# Nanobody changes against a DPANN PUA-like domain

The target is the rRNA small subunit methyltransferase F RNA-binding PUA-like domain-containing protein from the DPANN group.

Target sequence: MKKKLNRKEKRSMFLYIKERFGLGKEYFKDFDFFKTRKAIYITTKECLNSQLFKQAETAGIAFLRPNKVLKPTTNFLQLFGKHASKNVITLSREQAERFIRGEDLELDKIKKRGDWVEPGYVIVKYQEHILGCANFKEGVLKNMIAKSRRRHIKEL

Starting nanobody, numbered sequentially along the chain: DVQLVESGGGSVQAGGSLRLSCAASGKDSVFINVGWFRQAPGKEREGVAAGIIFFDTAYYADSVKGRFTVSLDNAENTVYLQMNSLKPEDTALYYCAASRRSSWSLSNLGDFSYWGQGTQVTVSS

Computed backbone of the complex, before any changes:
């Protein structure tokens, strides 16, 4: 069920993270990775090399999930999102309040596609705070904040 | 220096099966996505199937869904296309393609930067 990522798989994952979010592999140097059918998990190198690894579904936390492309999890966003330099959108206060309530947002059409935001998963910020992930498609920021997380970030 | 080499093409009767292989070589043969495309005589190149490297999950053109299956052998750095229930309209030159882009579409050839030279599949009635 759990399978350690081999060297090529890790290189492909790091390529995705660099190409999508501008995060180099140096941010992950103290970690290692395994996968199940559900997700790629991040864990410590000590845990991955232990005999207890076989026994623990919770040996790591969900990092990226399968979809058409790899989808960042809330764990990814909270641990590493502040370091992202590509496909990051900073909202105004008004936009952020709507976003944390679960609304999708139509973005300004004067923004050039490809200058800082491309179609697909984007990290959504307000000031220094990571609000969540969205799927940017056809000028619309499709909200992906989980219902339970919205309760925790009810106020800005 | 990256090379993609297709193999496994040939001639088969309608209803038959073929399995195409795509081997990637070169020191920097690291990709996010790999896919299969085809071009029939006198037609535009079109997407057949593509998937991400980590999971045995692929997306298929409607015309091949249920008949074709993509699979991966990361240890051998090889992608396969199993083609079952072949029809004469499947006759085409089949290409393997790969991408280092974080997003892609089967309808956008430009999302794939690395291409093989193709392997011919001919399906006779």
């Amino acid at each position: 069920m759990k399978k350690k990522l081999n060297r090529k798989e890790k290189r492909s994952m790091f390529l995705y993270i660099k190409e999508r979010f501008g995060l180099g592999k140096e941010y992950f140097k103290d970690f290692d990775f395994f996968k199940t059918r559900k997700a790629i998990y991040i864990t410590t190198k000590e845990c991955l090399n232990s005999q207890l690894f076989k026994q623990a579904e919770t040996a790591g936390i969900a990092f990226l999930r399968p979809n058409k492309v790899l989808k960042p999890t809330t764990n990814f966003l909270q641990l590493f999102g502040k370091h992202a330099s590509k496909n990051v959108i900073t909202l105004s206060r008004e936009q952020a309040e709507r976003f944390i309530r679960g609304e999708d947002l139509e973005l300004d059409k004067i923004k050039k596609r490809g200058d800082w935001v491309e179609p697909g998963y984007v990290i959504v910020k307000y000031q220094e705070h990571i609000l969540g992930c969205a799927n940017f498609k056809e000028g619309v920021l499709k909200n992906m904040i989980a219902k339970s997380r919205r309760r925790h970030i009810k106020e800005l | 220096d990256v090379q993609l080499v297709e193999s496994g093409g040939g001639s088969v009767q309608a209803g038959g099966s073929l399995r195409l292989s795509c081997a990637a070589s070169g020191k920097d043969s690291v990709f996010i996505n790999v896919g299969w495309f085809r071009q029939a005589p006198g037609k535009e190149r079109e997407g057949v199937a593509a998937g991400i490297i980590f999971f045995d999950t692929a997306y298929y053109a409607d015309s091949v869904k249920g008949r074709f299956t993509v699979s991966l052998d990361n240890a051998e750095n090889t992608v396969y296309l199993q083609m079952n229930s072949l029809k004469p309209e499947d006759t085409a030159l089949y290409y393997c393609a790969a991408s280092r882009r974080s997003s892609w579409s089967l309808s956008n050839l430009g999302d794939f930067s690395y291409w093989g030279q193709g392997t011919q599949v001919t399906v006779s009635s």

All structures and binding outcomes here are computed predictions rather than measurements.

## CDR1 and CDR3 along the target's first helix

The starting nanobody is the first template. Mutant 1 puts asparagine in place of its Asp28, which forms a salt bridge with target Arg11, and tyrosine in place of its Arg100, which rests against target Leu15. With these changes, the binder is predicted to underperform the template badly. No reliable complex emerges, so contacts cannot show which lost charge matters.

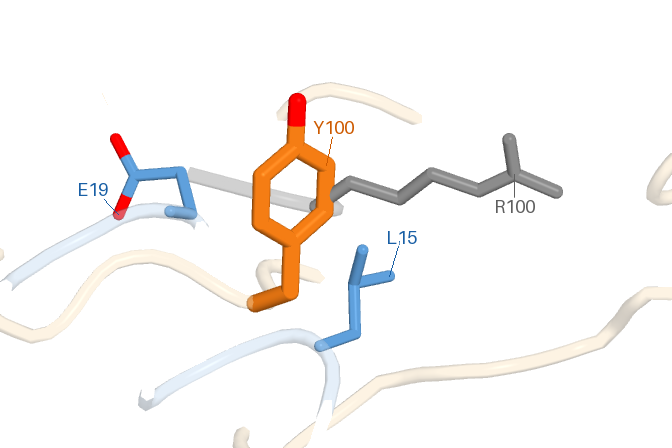
Tyrosine in place of binder Arg100 near target Leu15 and Glu19, with the old side chain gray, the new one orange and target residues blue. In every panel, a dashed line is a polar contact in that particular model; a bond that most other predictions lack is treated as absent in the text.

Mutant 2 pairs tyrosine in place of Arg100 with tryptophan in place of binder Ile32, which touches target Leu15 and Tyr16. Once these changes are made, the predicted interaction is severely undermined. The binder's placement is uncertain; the larger rings may crowd the helix.

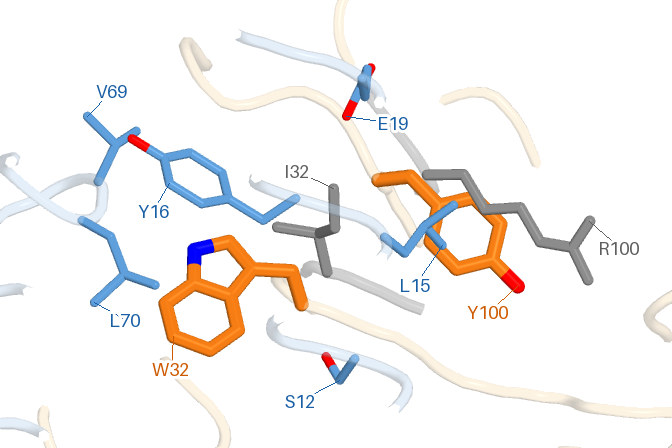
Tryptophan and tyrosine in place of binder Ile32 and Arg100, near target Leu15, Tyr16 and Glu19.

Mutant 3 has leucine in place of binder Ile32 and phenylalanine in place of Trp104, which lies against target Lys68 and hydrogen-bonds with it through both side chain and backbone. This binder is expected to bind less tightly than the template. Leucine keeps isoleucine's contacts and adds target Ser12. Phenylalanine reaches target Val69 but, lacking the indole NH, loses the bond to the Lys68 backbone, a plausible cost.

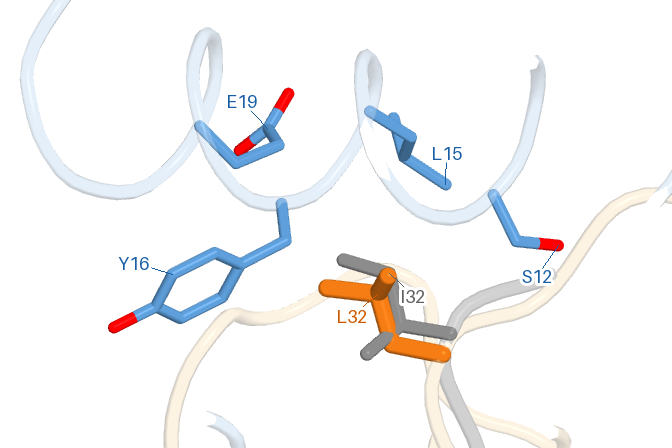
Leucine in place of binder Ile32, beside target Ser12, Leu15 and Tyr16.

Mutant 4 has proline in place of Phe31, whose backbone hydrogen-bonds to target Ser12, and arginine in place of Asn33, which only grazes target Lys68. With both in place, the modelled binder falls far short of the template. It finds no dependable binding position. Proline may distort CDR1, or arginine may be repelled by the target's lysine.

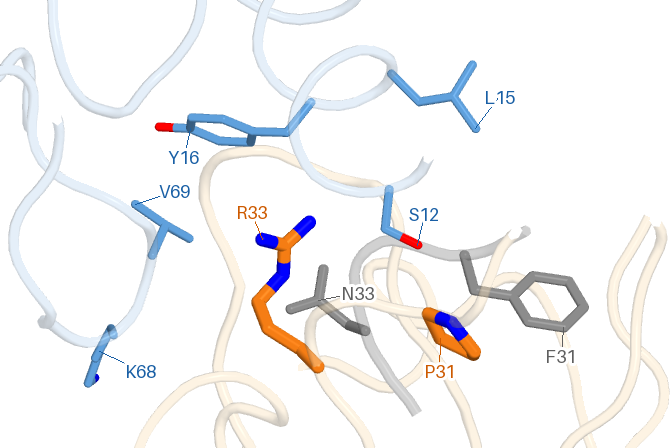
Proline and arginine in place of binder Phe31 and Asn33, near target Ser12, Tyr16 and Lys68.

Mutant 5 returns to the partners of target Arg11 and Leu15, with serine in place of Asp28 and asparagine in place of Arg100. Once both are made, the computed interaction is greatly weakened. The complex is too uncertain to interpret, though again both charges are gone.

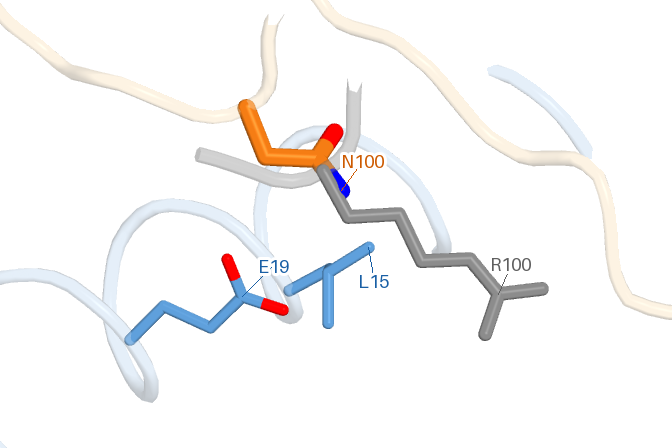
Asparagine in place of binder Arg100, near target Leu15 and Glu19.

## CDR2 and the target's Pro66 loop

Mutant 6 has serine in place of Phe55, which contacts target Ala39 and Pro66, and glycine in place of Tyr59, which leans on target Lys68 and hydrogen-bonds to its backbone. Following these changes, the binder is predicted to hold the target less tightly.

Serine bonds to the backbone of target Asn67, and binder Asn77 to target Lys8. However, glycine scarcely reaches Lys68, and binder Phe54 and Trp104 lose their backbone bonds to target Lys35 and Lys68. Removing the rings may unsettle neighbouring contacts.

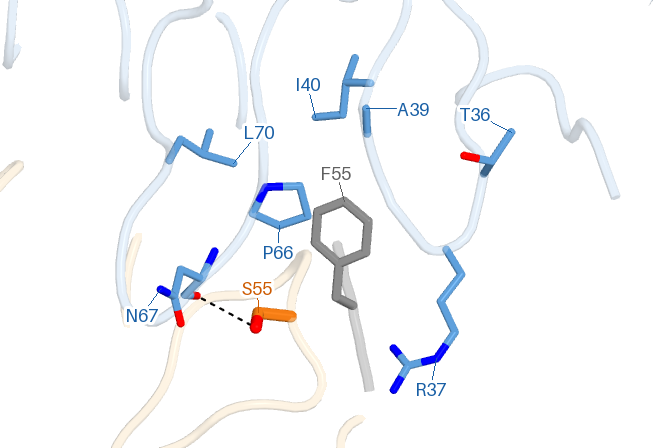
Serine in place of binder Phe55, among target Ala39, Ile40, Pro66 and Asn67.

## The target helix from Lys8 to Arg20

Mutant 7 has tyrosine in place of Asp28, the partner of target Arg11, and tryptophan in place of Ser102, which nestles among target Tyr16, Glu19 and Arg20. With this pair, the binder is predicted to perform far below the template. No trustworthy pose results, perhaps because tryptophan overfills the space serine occupies.

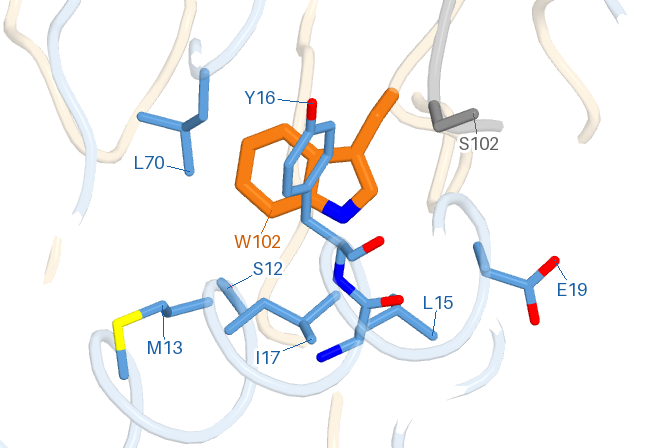
Tryptophan in place of binder Ser102, laid onto the template's pose near target Leu15, Tyr16 and Glu19.

Mutant 8 has valine in place of Phe31, the backbone partner of target Ser12, and proline in place of the helix-facing Ser102. Once these changes are made, the modelled interaction is sharply undermined. With no settled complex to inspect, one guess is that proline strains CDR3.

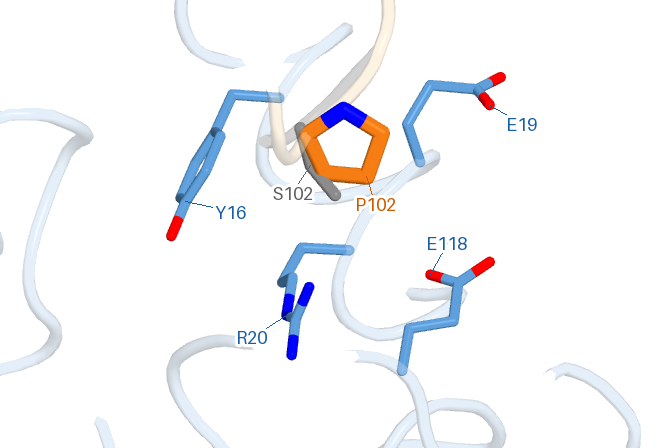
Proline in place of binder Ser102, overlaid on the template's pose near target Tyr16, Glu19 and Arg20.

Mutant 9 has alanine in place of Val30, which touches target Arg11 and Ser12, and lysine in place of Arg100, against target Leu15. Following these changes, binding is expected to be less tight than the template's. Lysine keeps the Leu15 contact, while alanine reaches only Arg11, suggesting that it covers too little of the helix.

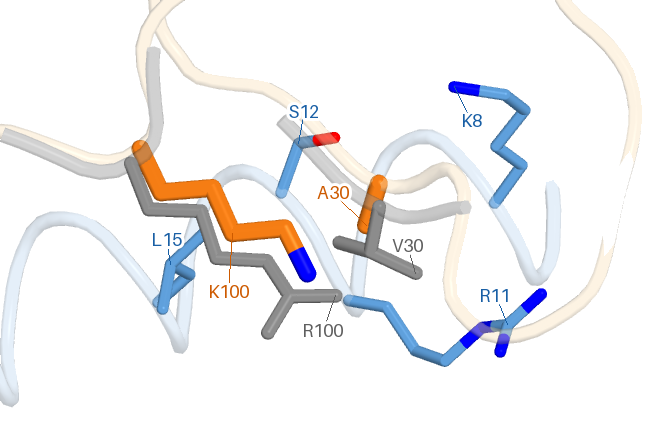
Alanine and lysine in place of binder Val30 and Arg100, beside target Arg11, Ser12 and Leu15.

Mutant 10 puts threonine in place of both Val30, against target Arg11 and Ser12, and Asn33, which brushes target Lys68. With the threonines in place, the binder is predicted to outperform the template, and it becomes the new template.

Binder Thr30 keeps valine's contacts, Thr33 has no lasting target contact, and Asn77 gains a hydrogen bond to target Lys8. A valine-like shape with a hydroxyl may suit this polar stretch of helix, but Thr33 could equally help by shaping the loop.

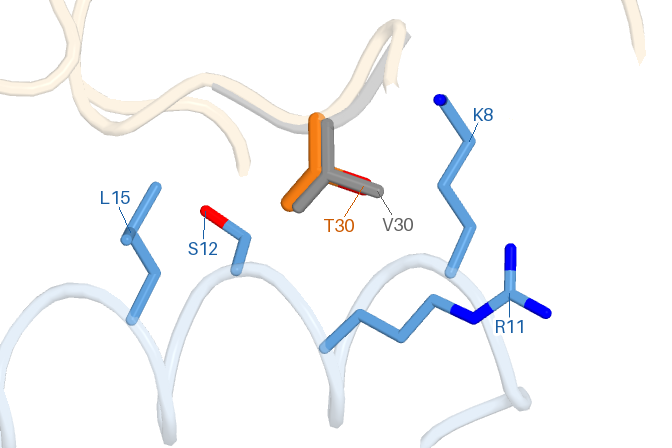
Threonine in place of binder Val30, beside target Lys8, Arg11 and Ser12.

## Around target Lys8 and Lys68

Mutant 11 has arginine in place of Ser29, whose backbone bonds to target Lys8, and tyrosine in place of Trp104, the partner of target Lys68. Once both are made, the predicted interaction is weaker than the new template's.

Arginine finds no steady partner, possibly repelled by target Lys8 and Arg11, although binder Thr30 gains target Leu15. Tyrosine touches target Lys68 and Val69 and still bonds to the Lys68 backbone, but the bond from its own backbone is lost.

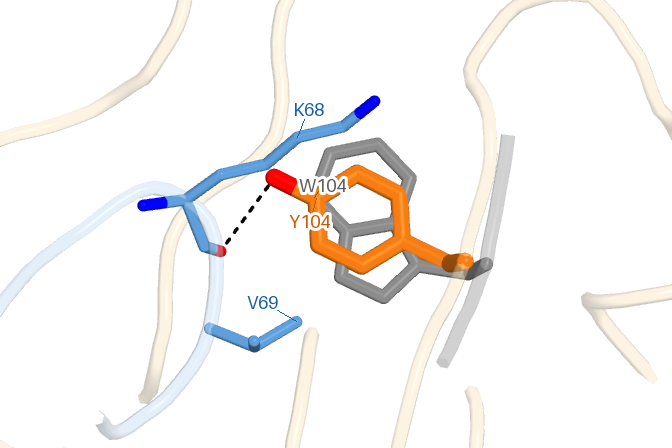
Tyrosine in place of binder Trp104, beside target Lys68 and Val69.

Mutant 12 has tyrosine in place of Arg100 and glutamine in place of Trp104, the residues meeting target Leu15 and Lys68. This binder is expected to bind far less tightly than the template. Its position on the target is unresolved; losing either the charge or the broad indole could be responsible.

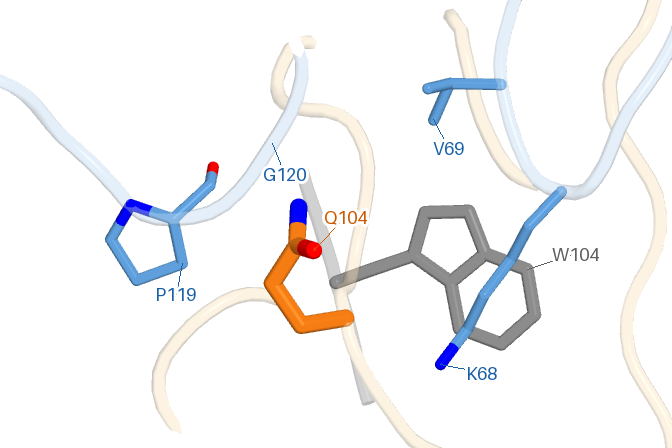
Glutamine in place of binder Trp104, laid onto the template's pose near target Lys68, Val69 and Pro119.

Mutant 13 has aspartate in place of Ser29, next to target Lys8, and leucine in place of Arg100, against target Leu15. With these changes, the modelled binder underperforms the template by a wide margin.

Yet aspartate forms salt bridges with target Lys8 and Arg11, and leucine still touches Leu15. Nearby contacts shift, with binder Ile32 trading target Leu15 for Ser12. The contacts do not explain so large a drop. Binder position 100 may need a positive charge, given the nearby target Glu19.

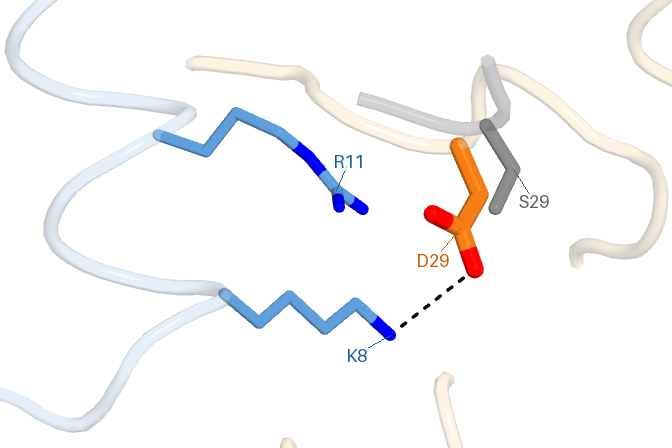
Aspartate in place of binder Ser29, beside target Lys8 and Arg11.

## CDR2 and CDR3 between the helix and the target's loops

Mutant 14 has methionine in place of Ile52, which in this template touches target Pro66 and Leu70, and lysine in place of Arg100, against target Leu15. Once these changes are made, the predicted interaction is strengthened, and both join the template.

Methionine contacts target Val69 and Leu70, while lysine keeps Leu15. Binder Ile32 gains target Glu19, Thr30 loses target Ser12, and the CDR2 phenylalanines rearrange their contacts. Flexible methionine may fit the hydrophobic patch better while lysine preserves the charge, but neither change is tested alone.

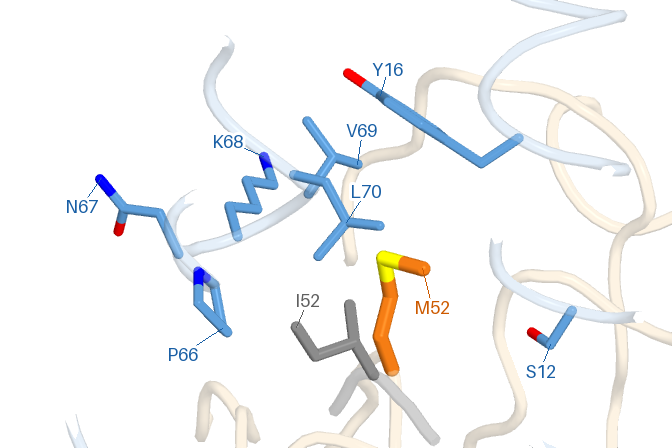
Methionine in place of binder Ile52, among target Pro66, Val69 and Leu70.

Mutant 15 has asparagine in place of Ser102, which sits against target Tyr16, Glu19 and Arg20 and hydrogen-bonds to the arginine, and phenylalanine in place of Ser103, which bonds to the backbone of target Pro119. Following these changes, the binder is predicted to bind much less tightly. No credible complex forms. Both replacements may be too large, and phenylalanine lacks serine's hydroxyl.

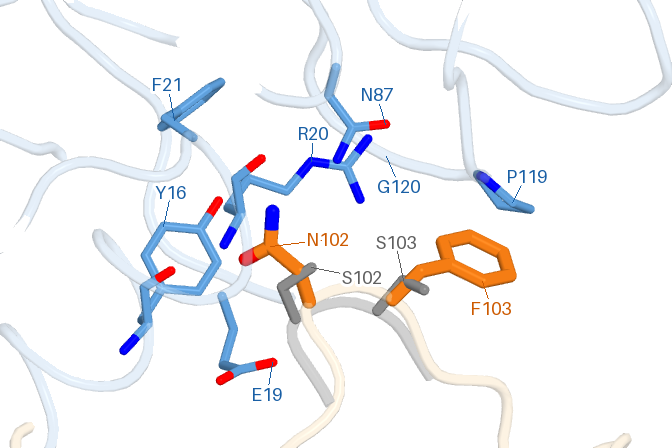
Asparagine and phenylalanine in place of binder Ser102 and Ser103, overlaid on the template's pose near target Tyr16, Arg20 and Pro119.

Mutant 16 has proline in place of Phe54 and threonine in place of Phe55. The first phenylalanine touches target Lys8, Glu9 and Ser12 and bonds through its backbone to Lys35; the second spans target Leu5, Glu9, Met13, Ile40, Pro66 and Leu70. With these changes, the binder roughly matches the template in the prediction, and the template is kept.

Proline meets target Ser12 and Met13, threonine keeps only Pro66, and binder Thr57 lets go of target Pro66 and Asn67. New contacts may compensate, including a salt bridge from binder Asp56 to target Lys35 and binder Met52 against target Tyr16.

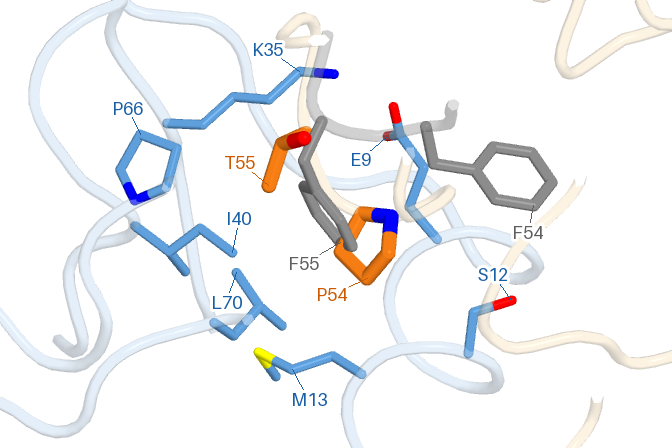
Proline and threonine in place of binder Phe54 and Phe55, near target Ser12, Met13, Lys35 and Pro66.

## The whole interface

The best design is mutant 14, with threonine in place of Val30 and Asn33, methionine in place of Ile52 and lysine in place of Arg100. Its modelled interface is confident, and it is predicted to bind far better than the starting nanobody.

Final sequence: DVQLVESGGGSVQAGGSLRLSCAASGKDSTFITVGWFRQAPGKEREGVAAGMIFFDTAYYADSVKGRFTVSLDNAENTVYLQMNSLKPEDTALYYCAASKRSSWSLSNLGDFSYWGQGTQVTVSS

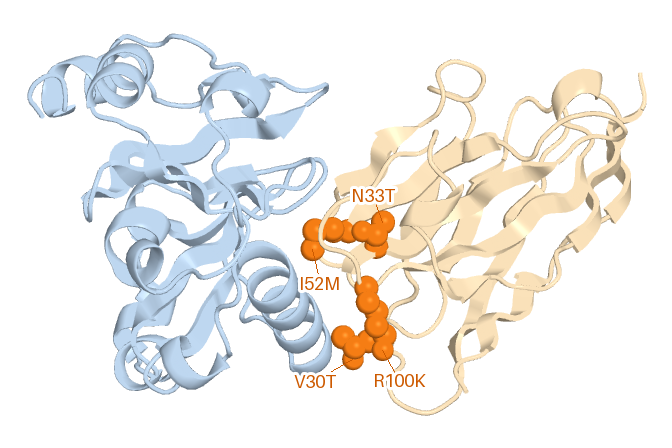
The final complex, with the target pale blue, the binder pale orange and side chains that differ from the start as orange spheres.

The predictions favor a binder that spans the target's Lys8 to Arg20 helix and its Pro66 to Leu70 segment. Because changes come in pairs, preferences at single positions are inferences. Along the helix, they favor a small branched residue at binder position 30, isoleucine at 32, a positive side chain at 100 and serine at 102, with binder Ser103 bonding to target Pro119. Against the second segment, they favor a flexible hydrophobic residue at binder position 52 and hydrogen-bonding aromatics, tyrosine at 59 and tryptophan at 104. Binder Phe54 and Phe55 make broad contacts but appear replaceable.

The predictions argue against neutralizing binder position 100, enlarging 102 or 103, or shrinking 30, 59 or 104. Every mutant altering binder Asp28, Ser29, Phe31 or Ile32 also fares worse, even when new salt bridges form. The predicted gains come from conservative changes that preserve charge and approximate size.